User: My target is an Fe-S metabolism associated domain-containing protein: MTTPTISEVQEDIIETFNFLGDWTTRYEHIIDLGKQVEDFPDELRVDKNKMEGCQSQVWIVSEMCEGKLFISATSDSAIVRGLIALLLQVYSEREPAEVLTNPPDFVKEINLSEHLSPTRSNGLAAMVSQIMQMAALEQKRIDT

My starting design is a 63-residue minibinder: QKISFEKLSDDELKALIEIFINGDDYEYYFMPEYGHLFGIAGLMDDDDFERLLILYFERRKAQ

Co-folded model of the target and the binder:
């Protein structure tokens, strides 16, 4: 079983979006990806798991298992769920050190922030920051 | 009060999406049949845009 690296997953995302071309088609892909996000348990849709800094409601949890960070998230927005799908493809099931050393280069390469509203772009940045904070917390636990 | 997109044609839905994403697409500005879309785009928020995208894609797939 060969798991692609964060770098390889990001390259695949970049190639896919370059192939799709225009932003209407790219938005279709984003929404379709969001439909594939795993069901988020209703009992975890509580305020303590809700992200701050997002206008859309985003719930996110993580768990360490066998040295890897497992991340689950959802949102009430179809577009935001698609952004979640992209971030989880890149960062879920990774060692915290790998997450912390690999910024989301694909966001810049496909001009994602420039084609999201300011609110959606800020939400994307907040989700990335939250993932990095989760990884940093777990890495600190490993180091102590 | 939600903006209704249901009476727009597929061409109008596509044009409205492009106007909202690009913001400065002057090609549609000079087409009288699409001029009303700029007013609609100016009233739309993120939730309106998401509903517009979903409607357009669902109609295209039903084709």
């Amino acid at each position: 079983m060969t798991t692609p690296t964060i770098s390889e997953v990001q390259e695949d995302i970049i190639e896919t979006f370059n192939f799709l071309g225009d932003w209407t088609t790219r938005y279709e892909h984003i929404i379709d990806l969001g439909k594939q996000v795993e069901d988020f348990p209703d009992e975890l849709r509580v305020d303590k798991n809700k992200m701050e800094g997002c206008q859309s409601q985003v719930w996110i949890v993580s768990e360490m298992c066998e040295g890897k960070l497992f991340i689950s998230a959802t949102s009430d927005s179809a577009i935001v769920r698609g952004l979640i799908a992209l971030l989880l493809q890149v960062y879920s099931e990774r060692e915290p050190a790998e997450v912390l050393t690999n910024p989301p280069d694909f966001v810049k390469e496909i001009n994602l922030s420039e084609h999201l509203s300011p609110t959606r772009s800020n939400g994307l940045a907040a989700m990335v920051s939250q993932i990095m904070q989760m990884a940093a917390l777990e890495q600190k636990r490993i180091d102590t | 009060q939600k903006i209704s997109f249901e009476k727009l044609s597929d061409d109008e839905l596509k044009a409205l999406i492009e106007i909202f994403i690009n913001g400065d697409d002057y090609e549609y500005y000079f087409m009288p049949e699409y001029g009303h879309l700029f007013g609609i785009a100016g009233l739309m928020d993120d939730d309106d845009f998401e509903r517009l995208l979903i409607l357009y894609f669902e109609r295209r797939k039903a084709q």

How does it sit on the target?

Expert: Mostly through helix 3. There, binder Phe49, Leu53, Tyr56 and Phe57 cover a patch formed by target Thr24, Tyr27, Glu28, Ile31 and Ile79. Binder Asp46 and Glu50 lie against target Arg120, while binder Arg60 and Lys61 pair with target Glu28 and Asp32, respectively. From helix 1, Ile17 meets target Thr24, and Ile21 meets target Trp23 and Tyr27. All complexes here are modeled, so structures and binding outcomes are predictions, not measurements.

User: Can you tell me whether mutating the binder with E18D, I21V, D46A and F57Y damages the interface?

Expert: Yes, predicted binding suffers greatly, and no reliable pose emerges. Ala46 cannot keep aspartate's hydrogen bond to target Ser117, and Val21 offers less surface to target Trp23 and Tyr27. Either might contribute. The starting design remains our template.

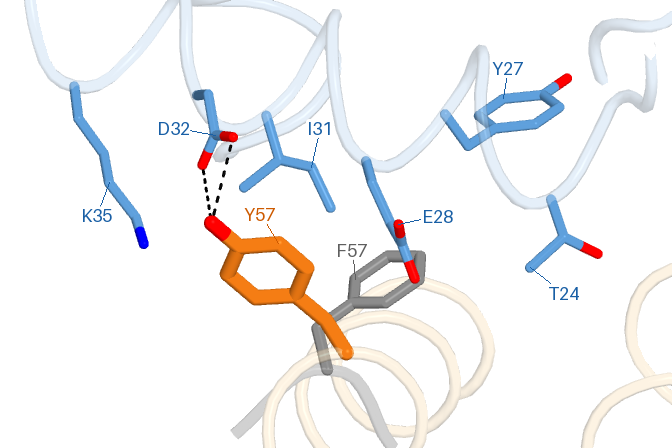
F57Y is shown near target Tyr27 and Glu28, with the old side chain gray, the new one orange and target residues blue. Only one of the repeated predictions is pictured each time, with dashes for its possible hydrogen bonds; some don't hold up in repeat predictions, and the text doesn't count them.

User: True or false: with I21L, E50Q, L53R and K61R, the candidate binds less well than the template.

Expert: True, it is predicted to bind far less well, with its placement uncertain. Gln50 lacks the charge that pairs with target Arg120, and Arg53 puts a charge where leucine rests against target Tyr27 and Ile31.

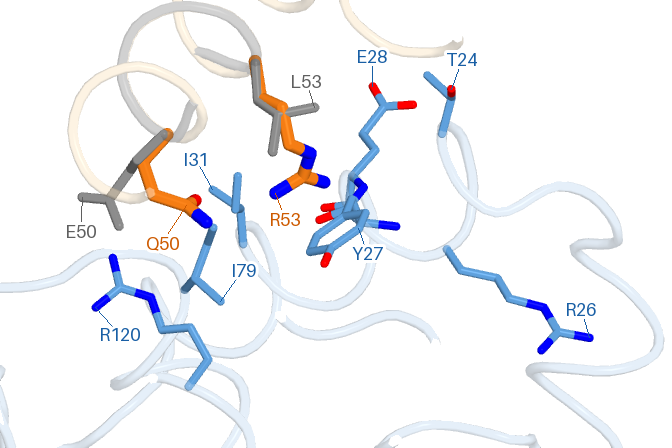
E50Q and L53R are overlaid on the template's pose near target Tyr27, Ile31 and Arg120.

User: True or false: D46L, E50H, L53V and R60N strengthen binding.

Expert: False; computed binding gets much weaker, without a dependable pose. Both binder acids beside target Arg120 disappear, along with the positive partner of target Glu28, which plausibly undoes the charge matching at both ends of helix 3.

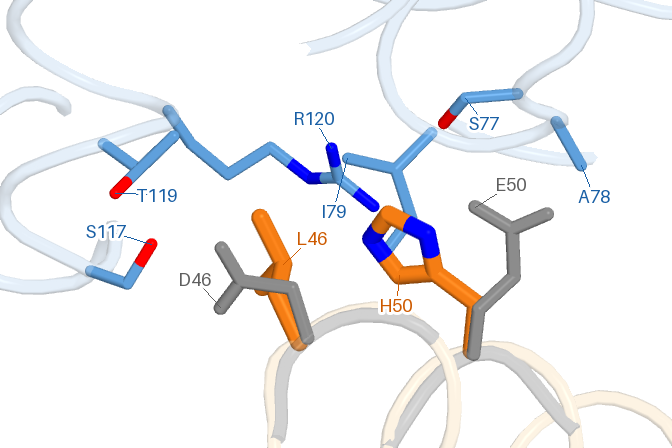
E50H and D46L are overlaid on the template's pose near target Ser77, Ser117 and Arg120.

User: Do E50A and I54M damage the interface?

Expert: Yes, binding is expected to suffer badly, and the pose is unresolved. Binder Ile54 only grazes the target, whereas Glu50 hydrogen-bonds to target Ser77 and the backbone of Ala78 and Ile79. Alanine's methyl group cannot do that, making E50A the likelier cause.

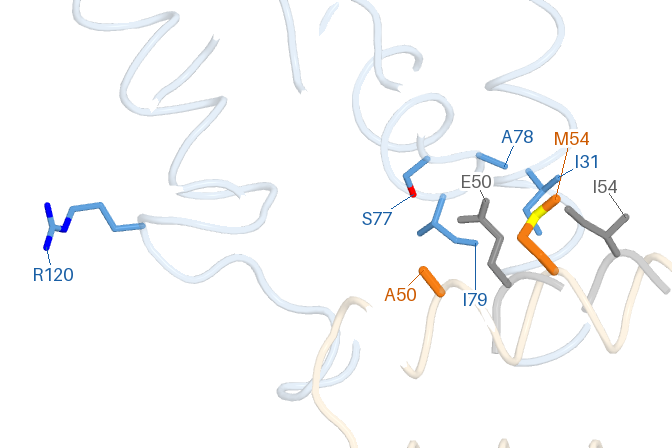
E50A and I54M appear with target Ile31, Ser77, Ala78 and Ile79.

User: True or false: with I21L, D46T, F49W and E50Y, binding falls short of the template's.

Expert: True, far short in the prediction, which settles on no clear pose. Tyr50 replaces a closely bonded carboxylate with a neutral ring, and the larger Trp49 may crowd target Tyr27 and Ile79.

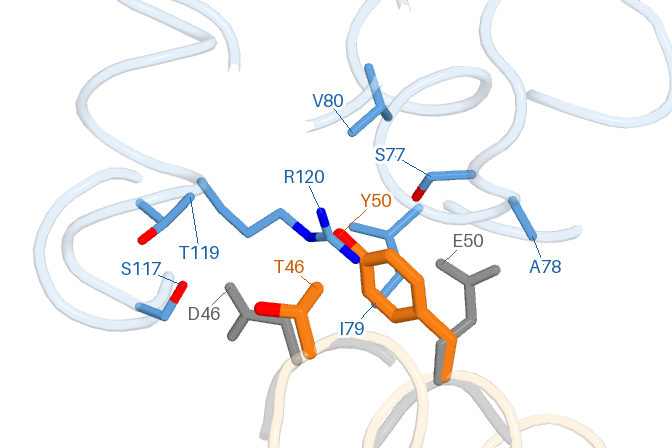
E50Y and D46T are overlaid on the template's pose near target Ser77, Ser117 and Arg120.

User: True or false: D24H and K61R strengthen binding.

Expert: True, predicted binding improves, and this candidate becomes the template. Binder Lys61 forms a salt bridge with target Asp32; Arg61 bridges both Asp32 and Glu28, though the target's positive Lys35 stays close. Arginine's broad charged group probably suits these neighboring acids. Binder position 24, in a loop, makes no lasting contact before or after, but its contribution cannot be excluded.

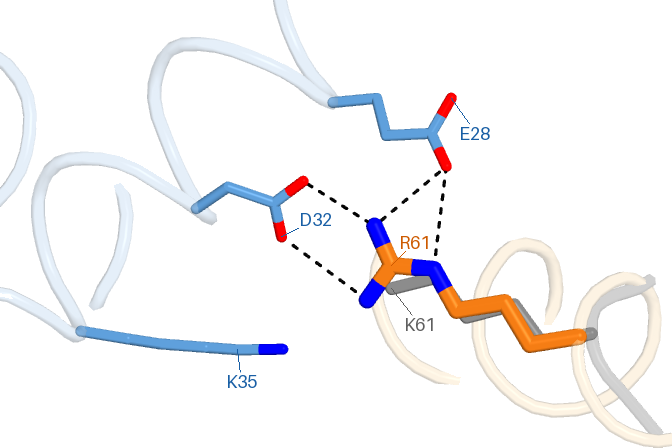
K61R appears with target Glu28, Asp32 and Lys35.

User: Would D47E, E50I, L53V and F57L harm the interface?

Expert: Yes, modeled binding drops sharply, with no trustworthy pose. Ile50 cannot reproduce glutamate's polar bonds, and the smaller Val53 and Leu57 probably cover target Tyr27 less fully.

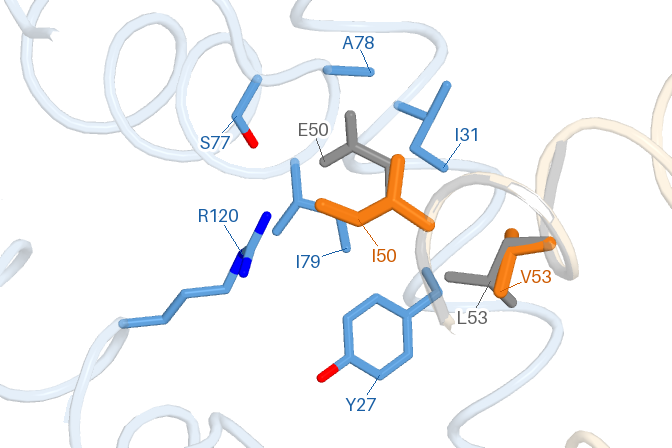
E50I and L53V are overlaid on the template's pose near target Tyr27, Ile31 and Arg120.

User: True or false: with I21L, D47Y, Y56L and F57K, the binder no longer matches the template's binding.

Expert: True, it is predicted to bind much less well and cannot be placed reliably. Binder Phe57 lies across target Thr24, Tyr27 and Glu28, and a flexible, charged lysine may be a poor substitute, though the other mutations could matter too.

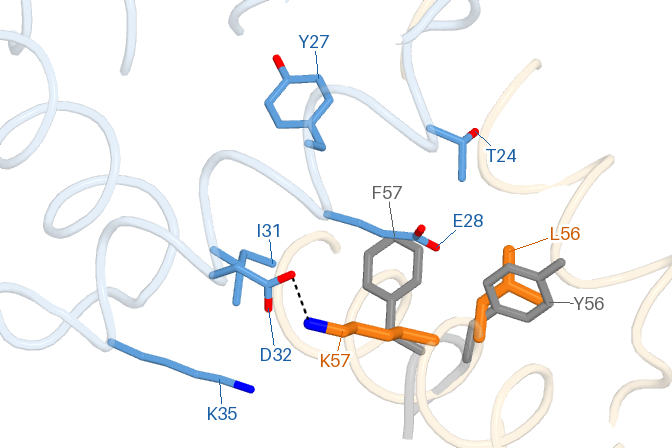
F57K and Y56L appear with target Thr24, Tyr27 and Glu28.

User: True or false: E18S, I21T, D46T and F49V tighten binding.

Expert: False; expected binding is far weaker, and the pose is uncertain. Binder Ile21 and Phe49 both touch target Tyr27 in the template, so shrinking them plausibly strips hydrophobic cover from that ring.

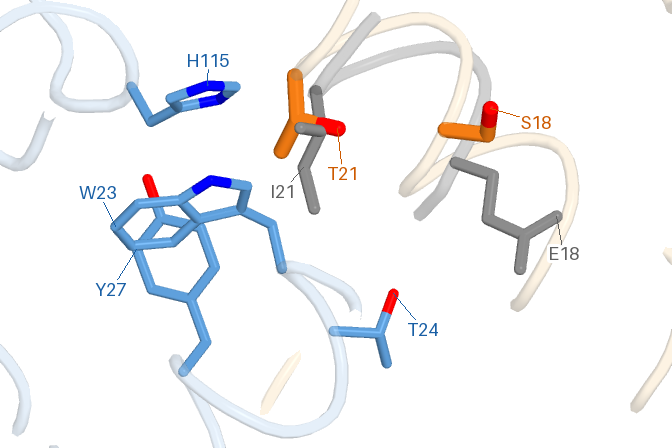
I21T and E18S appear with target Trp23, Thr24 and Tyr27.

User: Can you tell me whether E18Q and R60P damage the interface?

Expert: Yes, predicted binding suffers greatly. Binder Gln18 gains a hydrogen bond to target Thr24, which glutamate only brushes, and new packing appears on target His115 and Ile79. However, binder Arg61 loses its salt bridges. Neither this template's Arg60 nor Pro60 holds a steady contact, so proline may act by distorting helix 3.

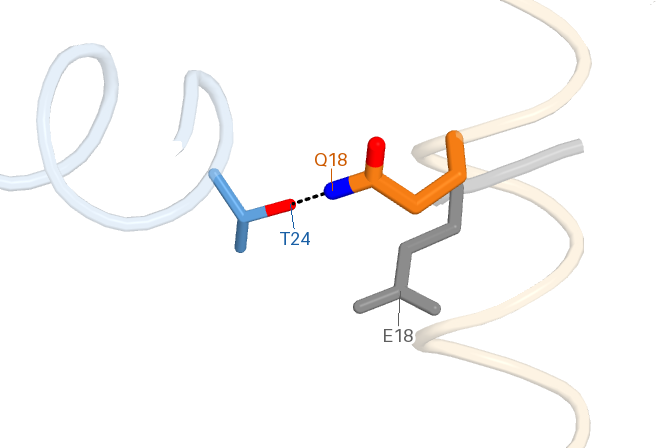
E18Q appears with target Thr24.

User: True or false: with E50H and R61H, the candidate binds less well than the template.

Expert: True, computed binding is far poorer, with no clear pose. Histidine is mostly neutral, so it probably replaces neither Glu50's salt bridge to target Arg120 nor Arg61's to target Glu28 and Asp32.

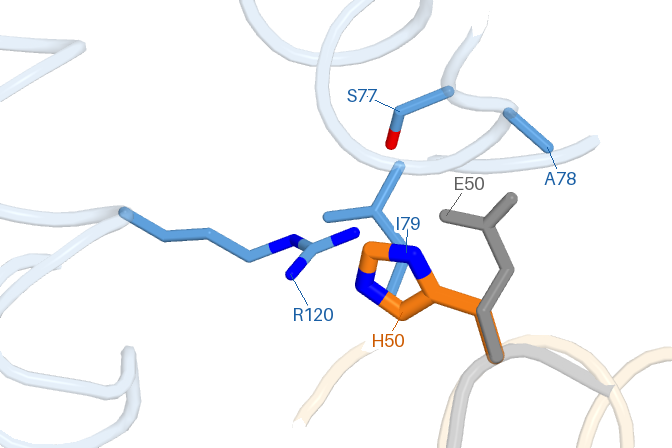
E50H is overlaid on the template's pose near target Ser77 and Arg120.

User: True or false: D46N and R61E strengthen binding.

Expert: False; predicted binding gets much weaker. Binder Asn46 keeps the hydrogen bond to target Ser117 and adds others to Gln55 and Thr119. But binder Glu61 trades salt bridges for a negative charge beside target Glu28, which probably outweighs those gains. Losing Asp46's charge may also cost something.

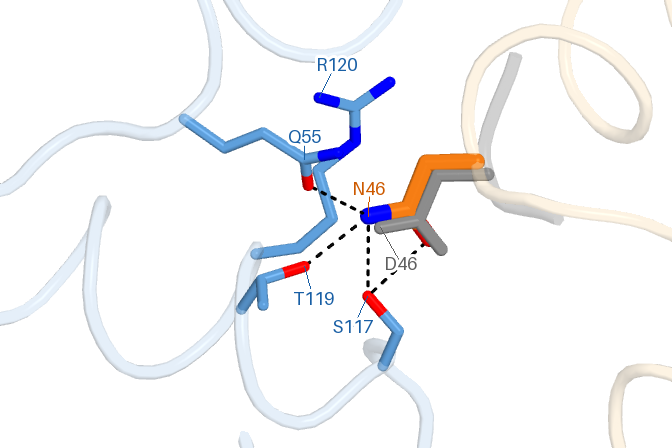
D46N appears with target Gln55, Ser117, Thr119 and Arg120.

User: Do D47G and E50L hurt the interface?

Expert: Yes, binding is expected to fall steeply, and placement is unreliable. Leu50 cannot make glutamate's hydrogen bonds around target Ser77. Binder Asp47 hardly reaches target Arg120, but glycine there may loosen the helix.

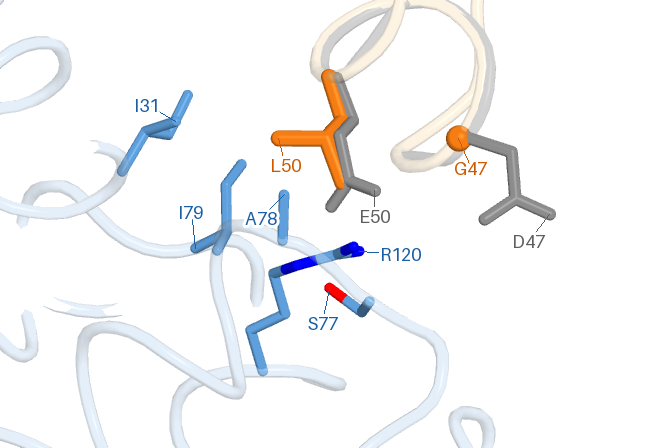
E50L and D47G are overlaid on the template's pose near target Ser77 and Arg120.

User: True or false: with Y34F, G35K, G42K and R60K, binding falls below the template's.

Expert: False; it is predicted to bind better and becomes the template. Binder Lys60 forms a salt bridge with target Glu28, where the previous template's Arg60 has no stable contact. That may explain the gain, although binder positions 34, 35 and 42, without lasting target contacts before or after, could help indirectly.

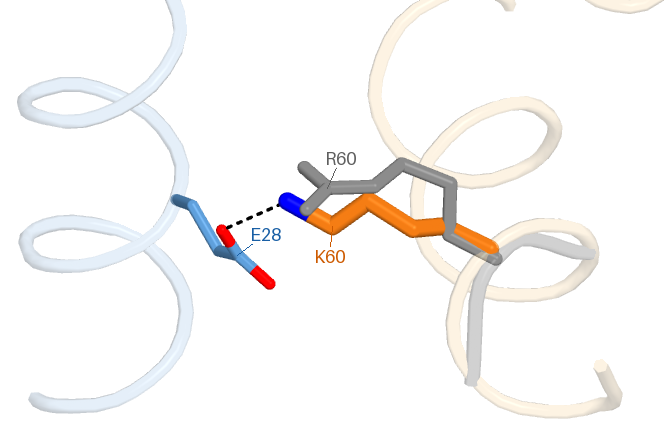
R60K appears with target Glu28.

User: True or false: E18L, F49V, E50M and K60R improve binding.

Expert: False; modeled binding weakens greatly, leaving no dependable pose. Met50 cannot form a salt bridge with target Arg120, and Val49 offers less surface to target Tyr27 and Ile79. The effect of restoring Arg60 cannot be separated out.

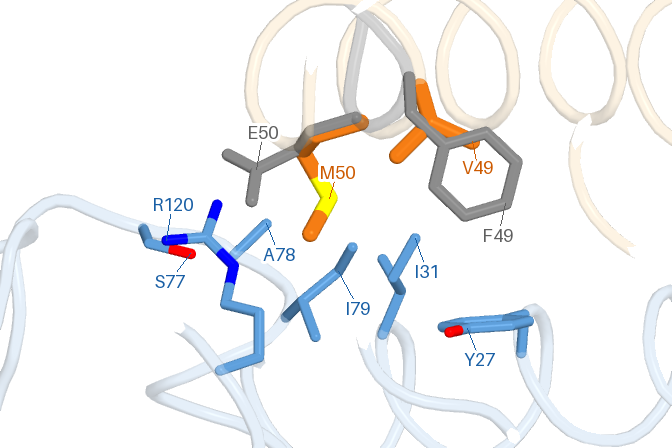
E50M and F49V are overlaid on the template's pose near target Tyr27, Ile79 and Arg120.

User: Would F49Y and E50D damage the interface?

Expert: Yes, predicted binding suffers severely, and the pose is unresolved. Asp50 keeps the charge but may be too short to span target Ser77, the adjacent backbone and Arg120. Tyr49 also adds a hydroxyl that may not suit the surface near target Ile79.

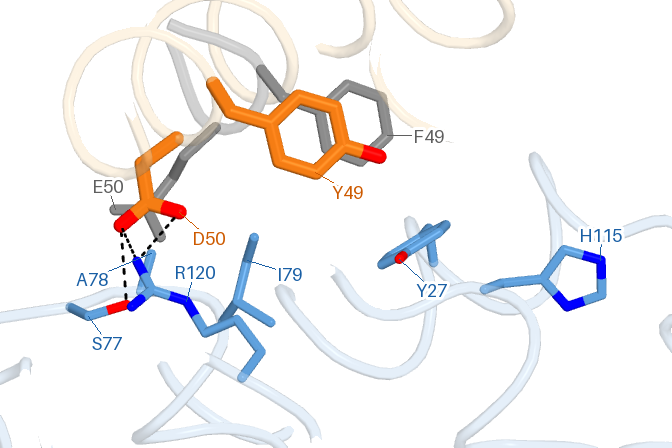
E50D and F49Y appear with target Tyr27, Ser77, Ile79 and Arg120.

User: True or false: with K14G, F49L, E50M and F57H, the candidate binds less well than the template.

Expert: True, computed binding is far weaker, with no convincing pose. Both binder phenylalanines against target Tyr27 are replaced and Glu50's carboxylate is gone, so packing and polar bonding probably suffer together.

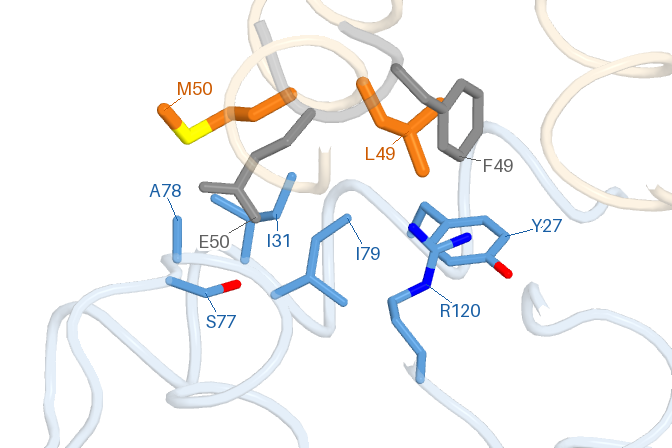
E50M and F49L appear with target Tyr27, Ile79 and Arg120.

User: Which design is best overall?

Expert: The one carrying D24H, Y34F, G35K, G42K, R60K and K61R: QKISFEKLSDDELKALIEIFINGHDYEYYFMPEFKHLFGIAKLMDDDDFERLLILYFERKRAQ

It has a confidently modeled interface and is predicted to bind far better than the start.

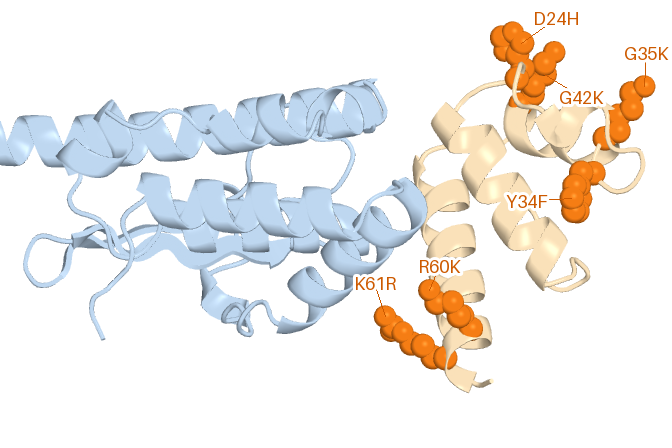
The final complex shows the target in pale blue and the binder in pale orange, with side chains that differ from the start as orange spheres.

User: What does this target want from a binder?

Expert: The predictions favor glutamate at binder position 50, reaching target Ser77, Arg120 and the backbone of Ala78 and Ile79, with binder Asp46 bonding to target Ser117. They favor hydrophobic binder residues Ile21, Phe49, Leu53 and Phe57 around target Tyr27, with binder Ile17 and Tyr56 against target Thr24. Facing target Glu28 and Asp32, they favor positive charges, best supplied here by Lys60 and Arg61.

They disfavor replacing Glu50, shrinking or charging the hydrophobic patch, putting proline in helix 3, and placing an acid at position 61. Because every candidate combines mutations, these preferences for individual positions remain inferences.